The target is a 3-hydroxyacyl-[acyl-carrier-protein] dehydratase from Gammaproteobacteria: MVLERVVTIDPGHPALAGHFPGHPVVPGVLILGEVMNAIEAGLPNPVVSIPRVKFLSPLRPGEPVCIRIEPQEKGRVAFTCMAGVRRVAAGVMEIDASARAGSGGP

The starting binder is a nanobody, numbered sequentially along its chain: QVQLVESGGGLVRPGGSLRLSCAASGSTILIYLMGWYRQAPGKQRELVARISMAGTANYADSVKGRFTISRDNAKNAVYLQMNSLKPEDTAVYYCNARPLFNTGQQYWGQGTQVTVSS

Every structure and outcome here is a computed prediction, and none has been checked by experiment.

Would a variant with L to F at position 33 in CDR1 and T to G at position 56 in CDR2 be preferred over the starting nanobody, our template? No; neither is predicted to bind better, so the template stays. The template cannot be placed reliably on the target. In the variant, F33 lies against the target's M36, V47, V48 and S49, a mostly greasy patch suited to an aromatic ring, and the backbone of G56 hydrogen bonds to the target's E40. These contacts bring no overall gain.

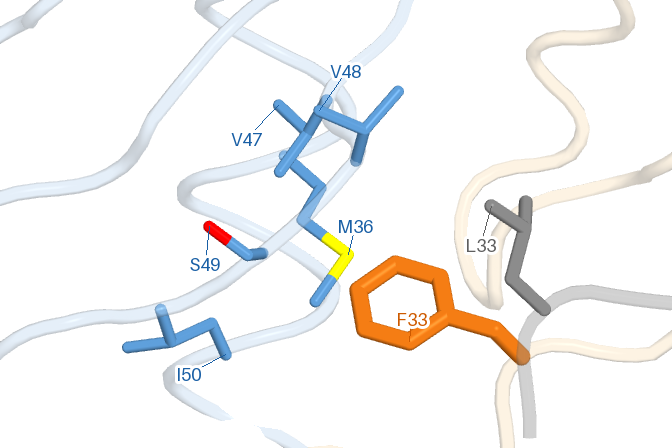
L to F at position 33 near the target's M36 and V47 to I50, with the old side chain gray, the new one orange and target residues blue. The close-ups each come from a single predicted structure, whose polar contacts are dashed; the description keeps to bonds found in a majority of the models.

Does S to D at position 52 make a better or a worse binder? A worse one, by prediction. This CDR2 mutation trades a small, neutral hydroxyl for a negative charge, which is costly to bury. Neither design settles into a dependable pose, so no contact explains the loss.

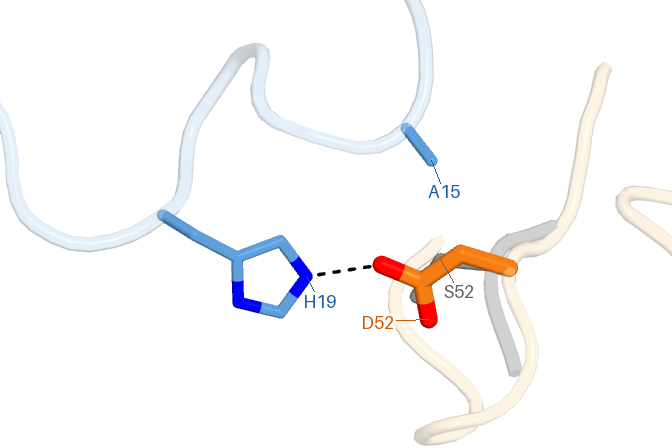
S to D at position 52 with the target's A15 and H19, the old binder overlaid on the new pose.

In which direction does F to Y at position 101 push binding? Nowhere; predicted binding stays put, and so does the template. The mutation keeps this CDR3 ring and adds a hydroxyl. The pose remains uncertain, but the addition appears to be tolerated.

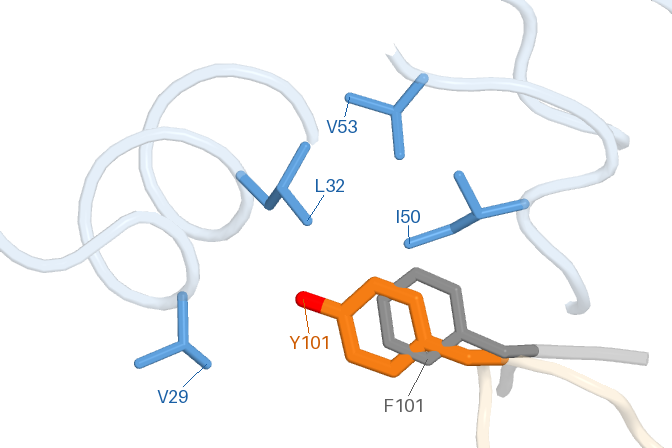
F to Y at position 101 with the target's V29, L32, I50 and V53.

Would R to P at position 50 in CDR2, with N to D at position 102 in CDR3, improve on the template? No, the template is predicted to bind better. The pair removes a positive charge, adds a negative one and stiffens the backbone with proline. Without a trustworthy pose, we cannot tell which matters.

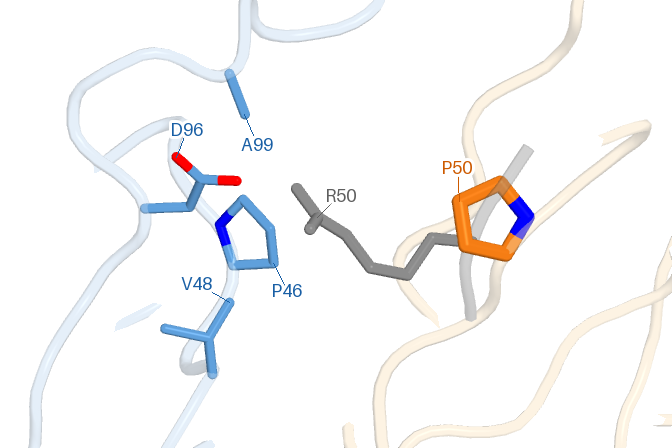
R to P at position 50 with the target's P46, V48, D96 and A99.

Is the binder better or worse with L to R at position 100 and F to E at position 101? Worse, according to the prediction. Two neighboring hydrophobic side chains in CDR3 become charged. The loop may need that greasy surface, though neither design is placed well enough to show it.

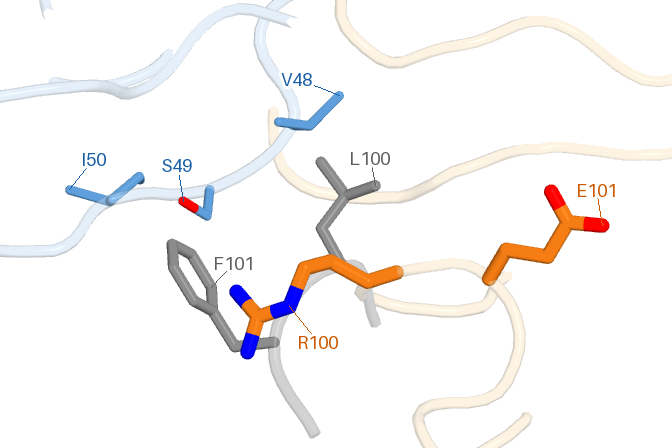
L to R at position 100 and F to E at position 101 with the target's V48, S49 and I50, the old binder overlaid on the new pose.

Which way does L to V at position 33 move binding? Downward, in the model. Valine is shorter than leucine and branches closer to the backbone. Since the larger phenylalanine is tolerated alongside G56, this CDR1 site may need some reach, but no reliable contacts confirm that.

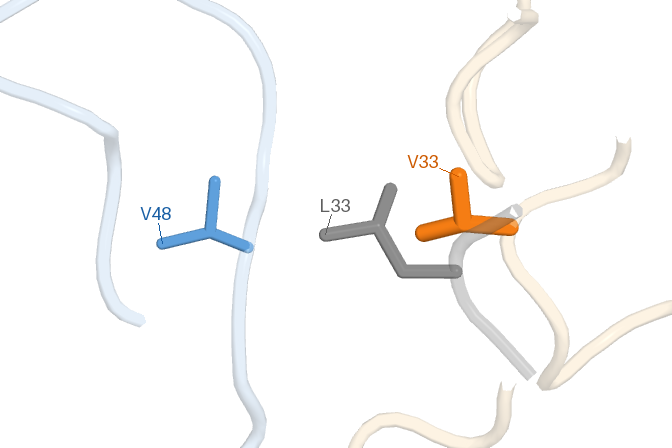
L to V at position 33 with the target's V48.

Would A to Y at position 54, with L to I at position 100, be preferred for engaging the target? No, the template is expected to bind better. CDR2 gains a bulky ring, while CDR3 keeps a hydrophobic side chain in a different shape. Both poses are uncertain, and either mutation could be responsible.

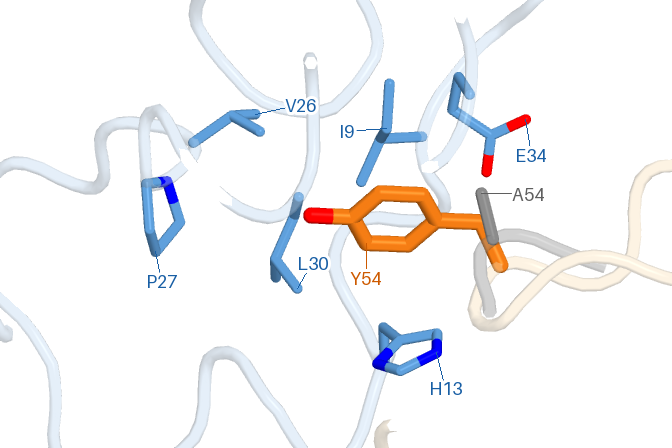
A to Y at position 54 with the target's I9, H13, V26, P27, L30 and E34, the old binder overlaid on the new pose.

Does F to S at position 101 leave us with a better or a worse binder? A worse one, as computed. There are again no dependable contacts to read. Still, tyrosine is tolerated here, while serine alone and glutamate in a pair both lose ground, suggesting that this position favors a large ring.

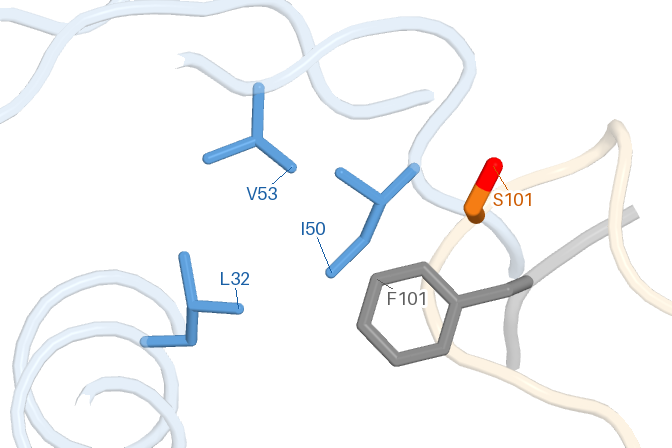
F to S at position 101 with the target's L32, I50 and V53.

In which direction does P to S at position 99 push binding? Sharply upward, by prediction, and this variant becomes the template. S99 itself makes no lasting contact, yet the nanobody now has a well-defined pose. Its L100 nestles against the target's M36 and V48 to I50, while its S52 and T56 hydrogen bond to the target's E40. Proline restricts the backbone, so removing it may let CDR3 adopt a shape that fits.

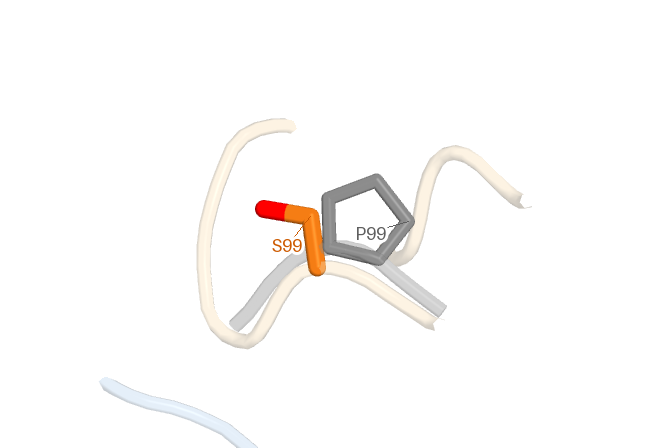
P to S at position 99, with no target residue near enough to be drawn.

Would T to F at position 28, with L to W at position 100, beat the new template? No, the template is predicted to bind far better. In CDR1, T28 grazes the target's V29, whereas F28 finds no regular partner. W100 reaches the target's L32, I50, V53 and F55, but gives up leucine's contacts with M36, V48 and S49 and its backbone hydrogen bond to I50.

The pose shifts, bringing the binder's Y32 against the target's M36 while CDR2 loses its hold on the target's R100, A101 and G102. Tryptophan may be too large for leucine's seat, although its effect is not isolated.

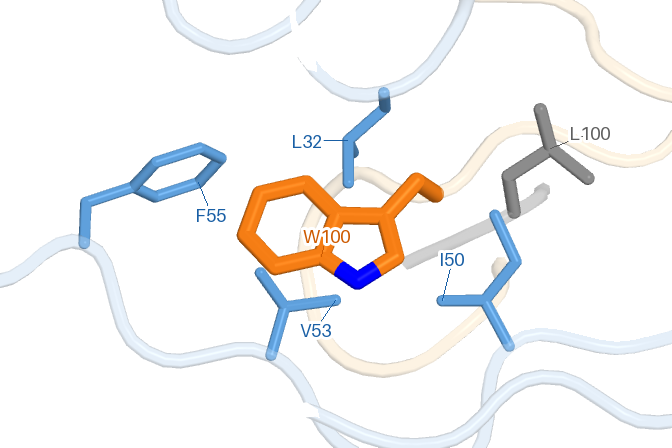
L to W at position 100 with the target's L32, I50, V53 and F55, the old binder overlaid on the new pose.

Do Y to N at position 59 and L to V at position 100 make a better or a worse binder? A much worse one, in the prediction. In CDR2, Y59 rests against the target's S103 and G104, and N59 lets go. V100 keeps the contacts with the target's V48 to I50, including the backbone bond, but no longer reaches M36. As the pose shifts, the binder's M53 trades the target's G33 for V47, and its T56 leaves P46 and A101. Both smaller side chains may contribute to the loss.

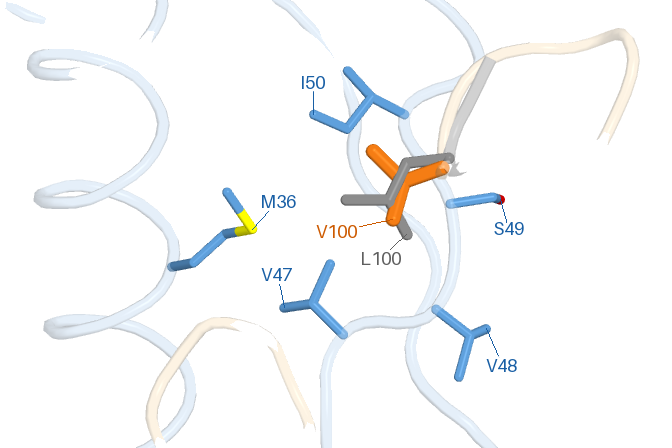
L to V at position 100 with the target's M36 and V47 to I50.

Where do S to T at position 52 and T to S at position 56 take binding? Steeply downward, as modelled. In the template, both CDR2 residues hydrogen bond to the target's E40 and touch P46, and T56 also meets A101. The variant keeps both hydroxyls and merely moves a methyl group between sites, yet it has no reliable pose. The fit around E40 seems to depend on shape as well as hydrogen bonding.

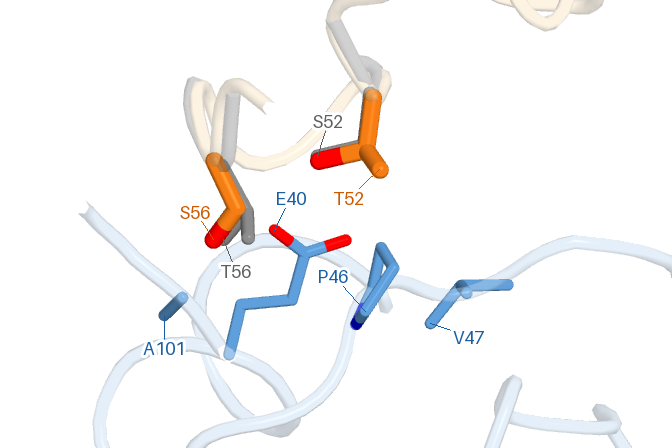
T to S at position 56 and S to T at position 52 with the target's E40, P46, V47 and A101, the variant overlaid on the earlier pose.

Would the variant with A to W at position 57 be preferred over the template? No, it is predicted to bind far worse. A57 in CDR2 forms a backbone-to-backbone hydrogen bond with the target's G102, and with W57 the nanobody can no longer be placed with confidence. Such a bond needs the chains to approach closely, which a bulky ring may prevent.

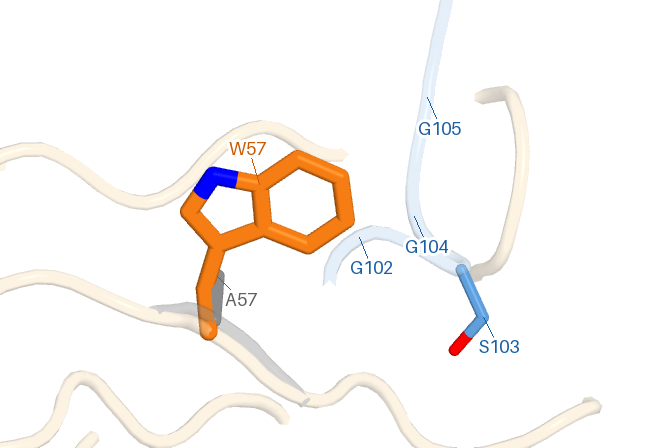
A to W at position 57 with the target's G102 to G105, the variant overlaid on the earlier pose.

Is the binder better or worse with M to G at position 53 and T to S at position 103? Much better, by prediction, and both mutations join S99 in the template. M53 in CDR2 leans on the target's helical G33 and M36, contacts that glycine gives up. The binder's position 103, in CDR3, has no consistent partner before or after.

The new contacts appear in CDR1, where the binder's L30 meets the target's L30 and G33. Removing methionine may make room for it against the helix, but the credit belongs to the pair.

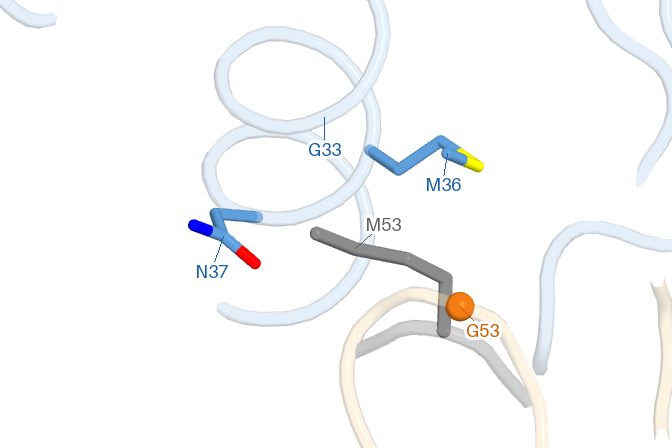
M to G at position 53 with the target's G33, M36 and N37.

In which direction do S to R at position 52 and A to S at position 57 push binding? Far downward, in the model. The template's S52 hydrogen bonds to the target's E40 and touches P46, and its A57 pairs with the backbone of the target's G102. The variant has no dependable pose. Arginine might seem a natural partner for glutamate, but it may not fit in serine's space, and S57 could also contribute.

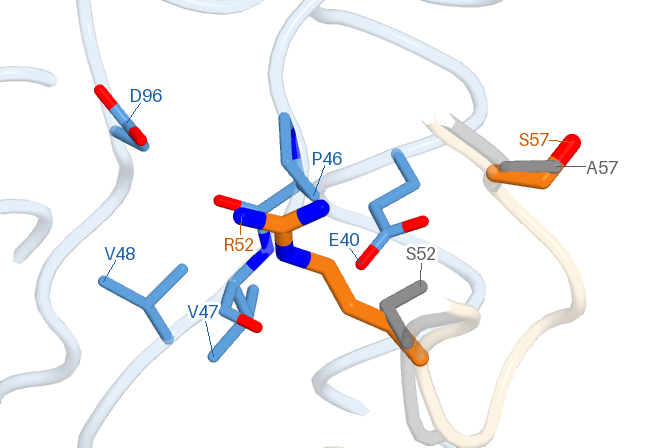
S to R at position 52 and A to S at position 57 with the target's E40, P46 to V48 and D96, the variant overlaid on the earlier pose.

Would R to H at position 50, with R to T at position 98, engage the target better? No, the template has the better predicted binding. R50 in CDR2 forms a salt bridge with the target's D96, while the shorter, mostly neutral histidine only brushes D96 and P46. The binder's N58 also loses its hydrogen bond to the backbone of the target's R100. Position 98 in CDR3 stays clear of the target in both designs, so the lost salt bridge is the likelier cause.

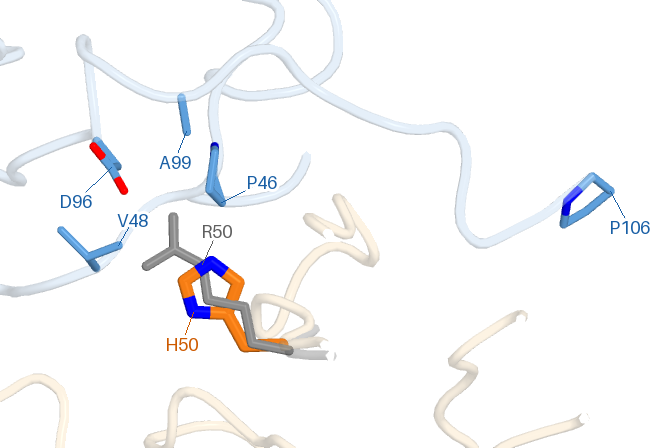
R to H at position 50 with the target's P46, V48, D96, A99 and P106.

Does L to Q at position 30 give a better or a worse binder? A worse one, as computed. The binder's L30 sits against the target's V29, L30 and G33. Glutamine keeps only V29, and the pose shifts. A polar amide is probably a poor match for this nonpolar face of the helix.

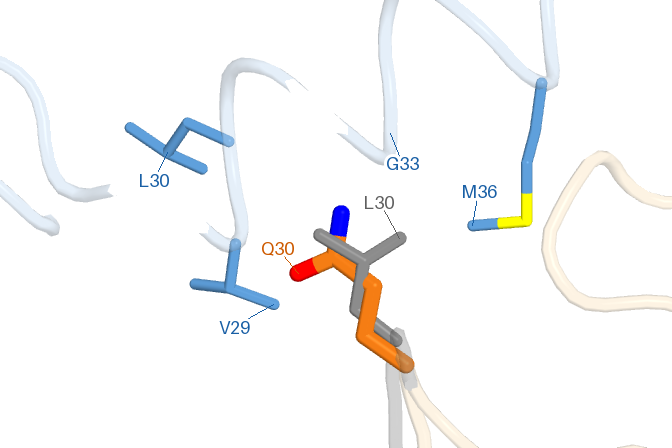
L to Q at position 30 with the target's V29, L30, G33 and M36.

Which way do G to S at position 55 and Y to H at position 59 move binding? Strongly downward, by prediction. In the template's CDR2, G55 lightly contacts the target's E40, and Y59 makes backbone hydrogen bonds with the target's S103 and G104. The variant binds in a different modelled pose, where neither new residue holds on to the target. Glycine may permit a turn that serine disfavors, or tyrosine may help position the backbone; the pair leaves this open.

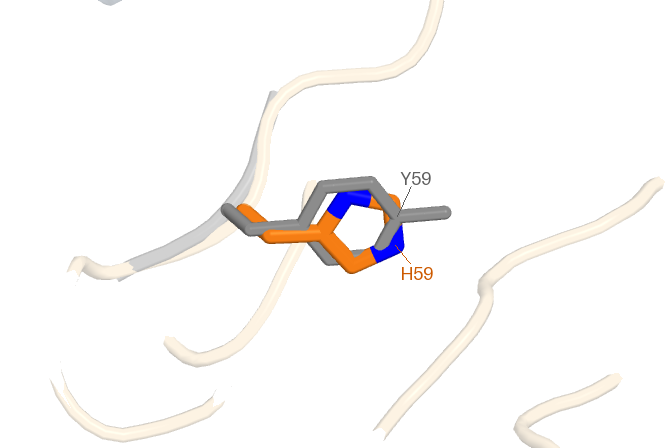
Y to H at position 59, the old binder overlaid on the new pose, with no target residue near enough to be drawn.

The best design overall carries P to S at position 99, M to G at position 53 and T to S at position 103. It has a confidently modelled interface and is predicted to bind far better than the start.

Its sequence is: QVQLVESGGGLVRPGGSLRLSCAASGSTILIYLMGWYRQAPGKQRELVARISGAGTANYADSVKGRFTISRDNAKNAVYLQMNSLKPEDTAVYYCNARSLFNSGQQYWGQGTQVTVSS

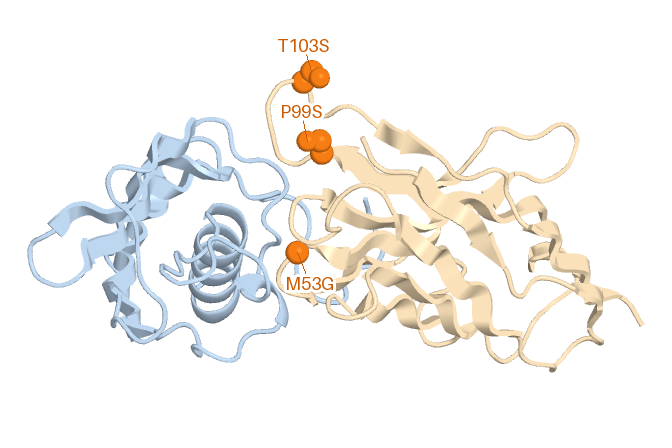
The final complex, with the target pale blue, the binder pale orange and the side chains that differ from the start as orange spheres.

For this target, the predictions favor hydrophobic side chains from CDR1 and CDR3. The binder's L30 and I31 cover the helix around the target's V29, and its L33 meets V48. Its L100 bridges the target's M36 and V48 to I50, and its F101 lies against L32 and I50. Every variant replacing leucine at position 100 fares worse, though each carries a second mutation.

In CDR2, the predictions favor a close, polar fit: the binder's S52 and T56 for the target's E40, R50 for D96, and A57, N58 and Y59 for hydrogen bonds along the target's R100 to G104. They also favor serine over proline at binder position 99, and glycine at 53 together with serine at 103, although none of these holds the target directly.

The changes they disfavor in the binder are added bulk or charge at position 52, a large ring at 57, loss of the arginine at 50 or the tyrosine at 59, a polar residue at 30, and loss of the ring at 101.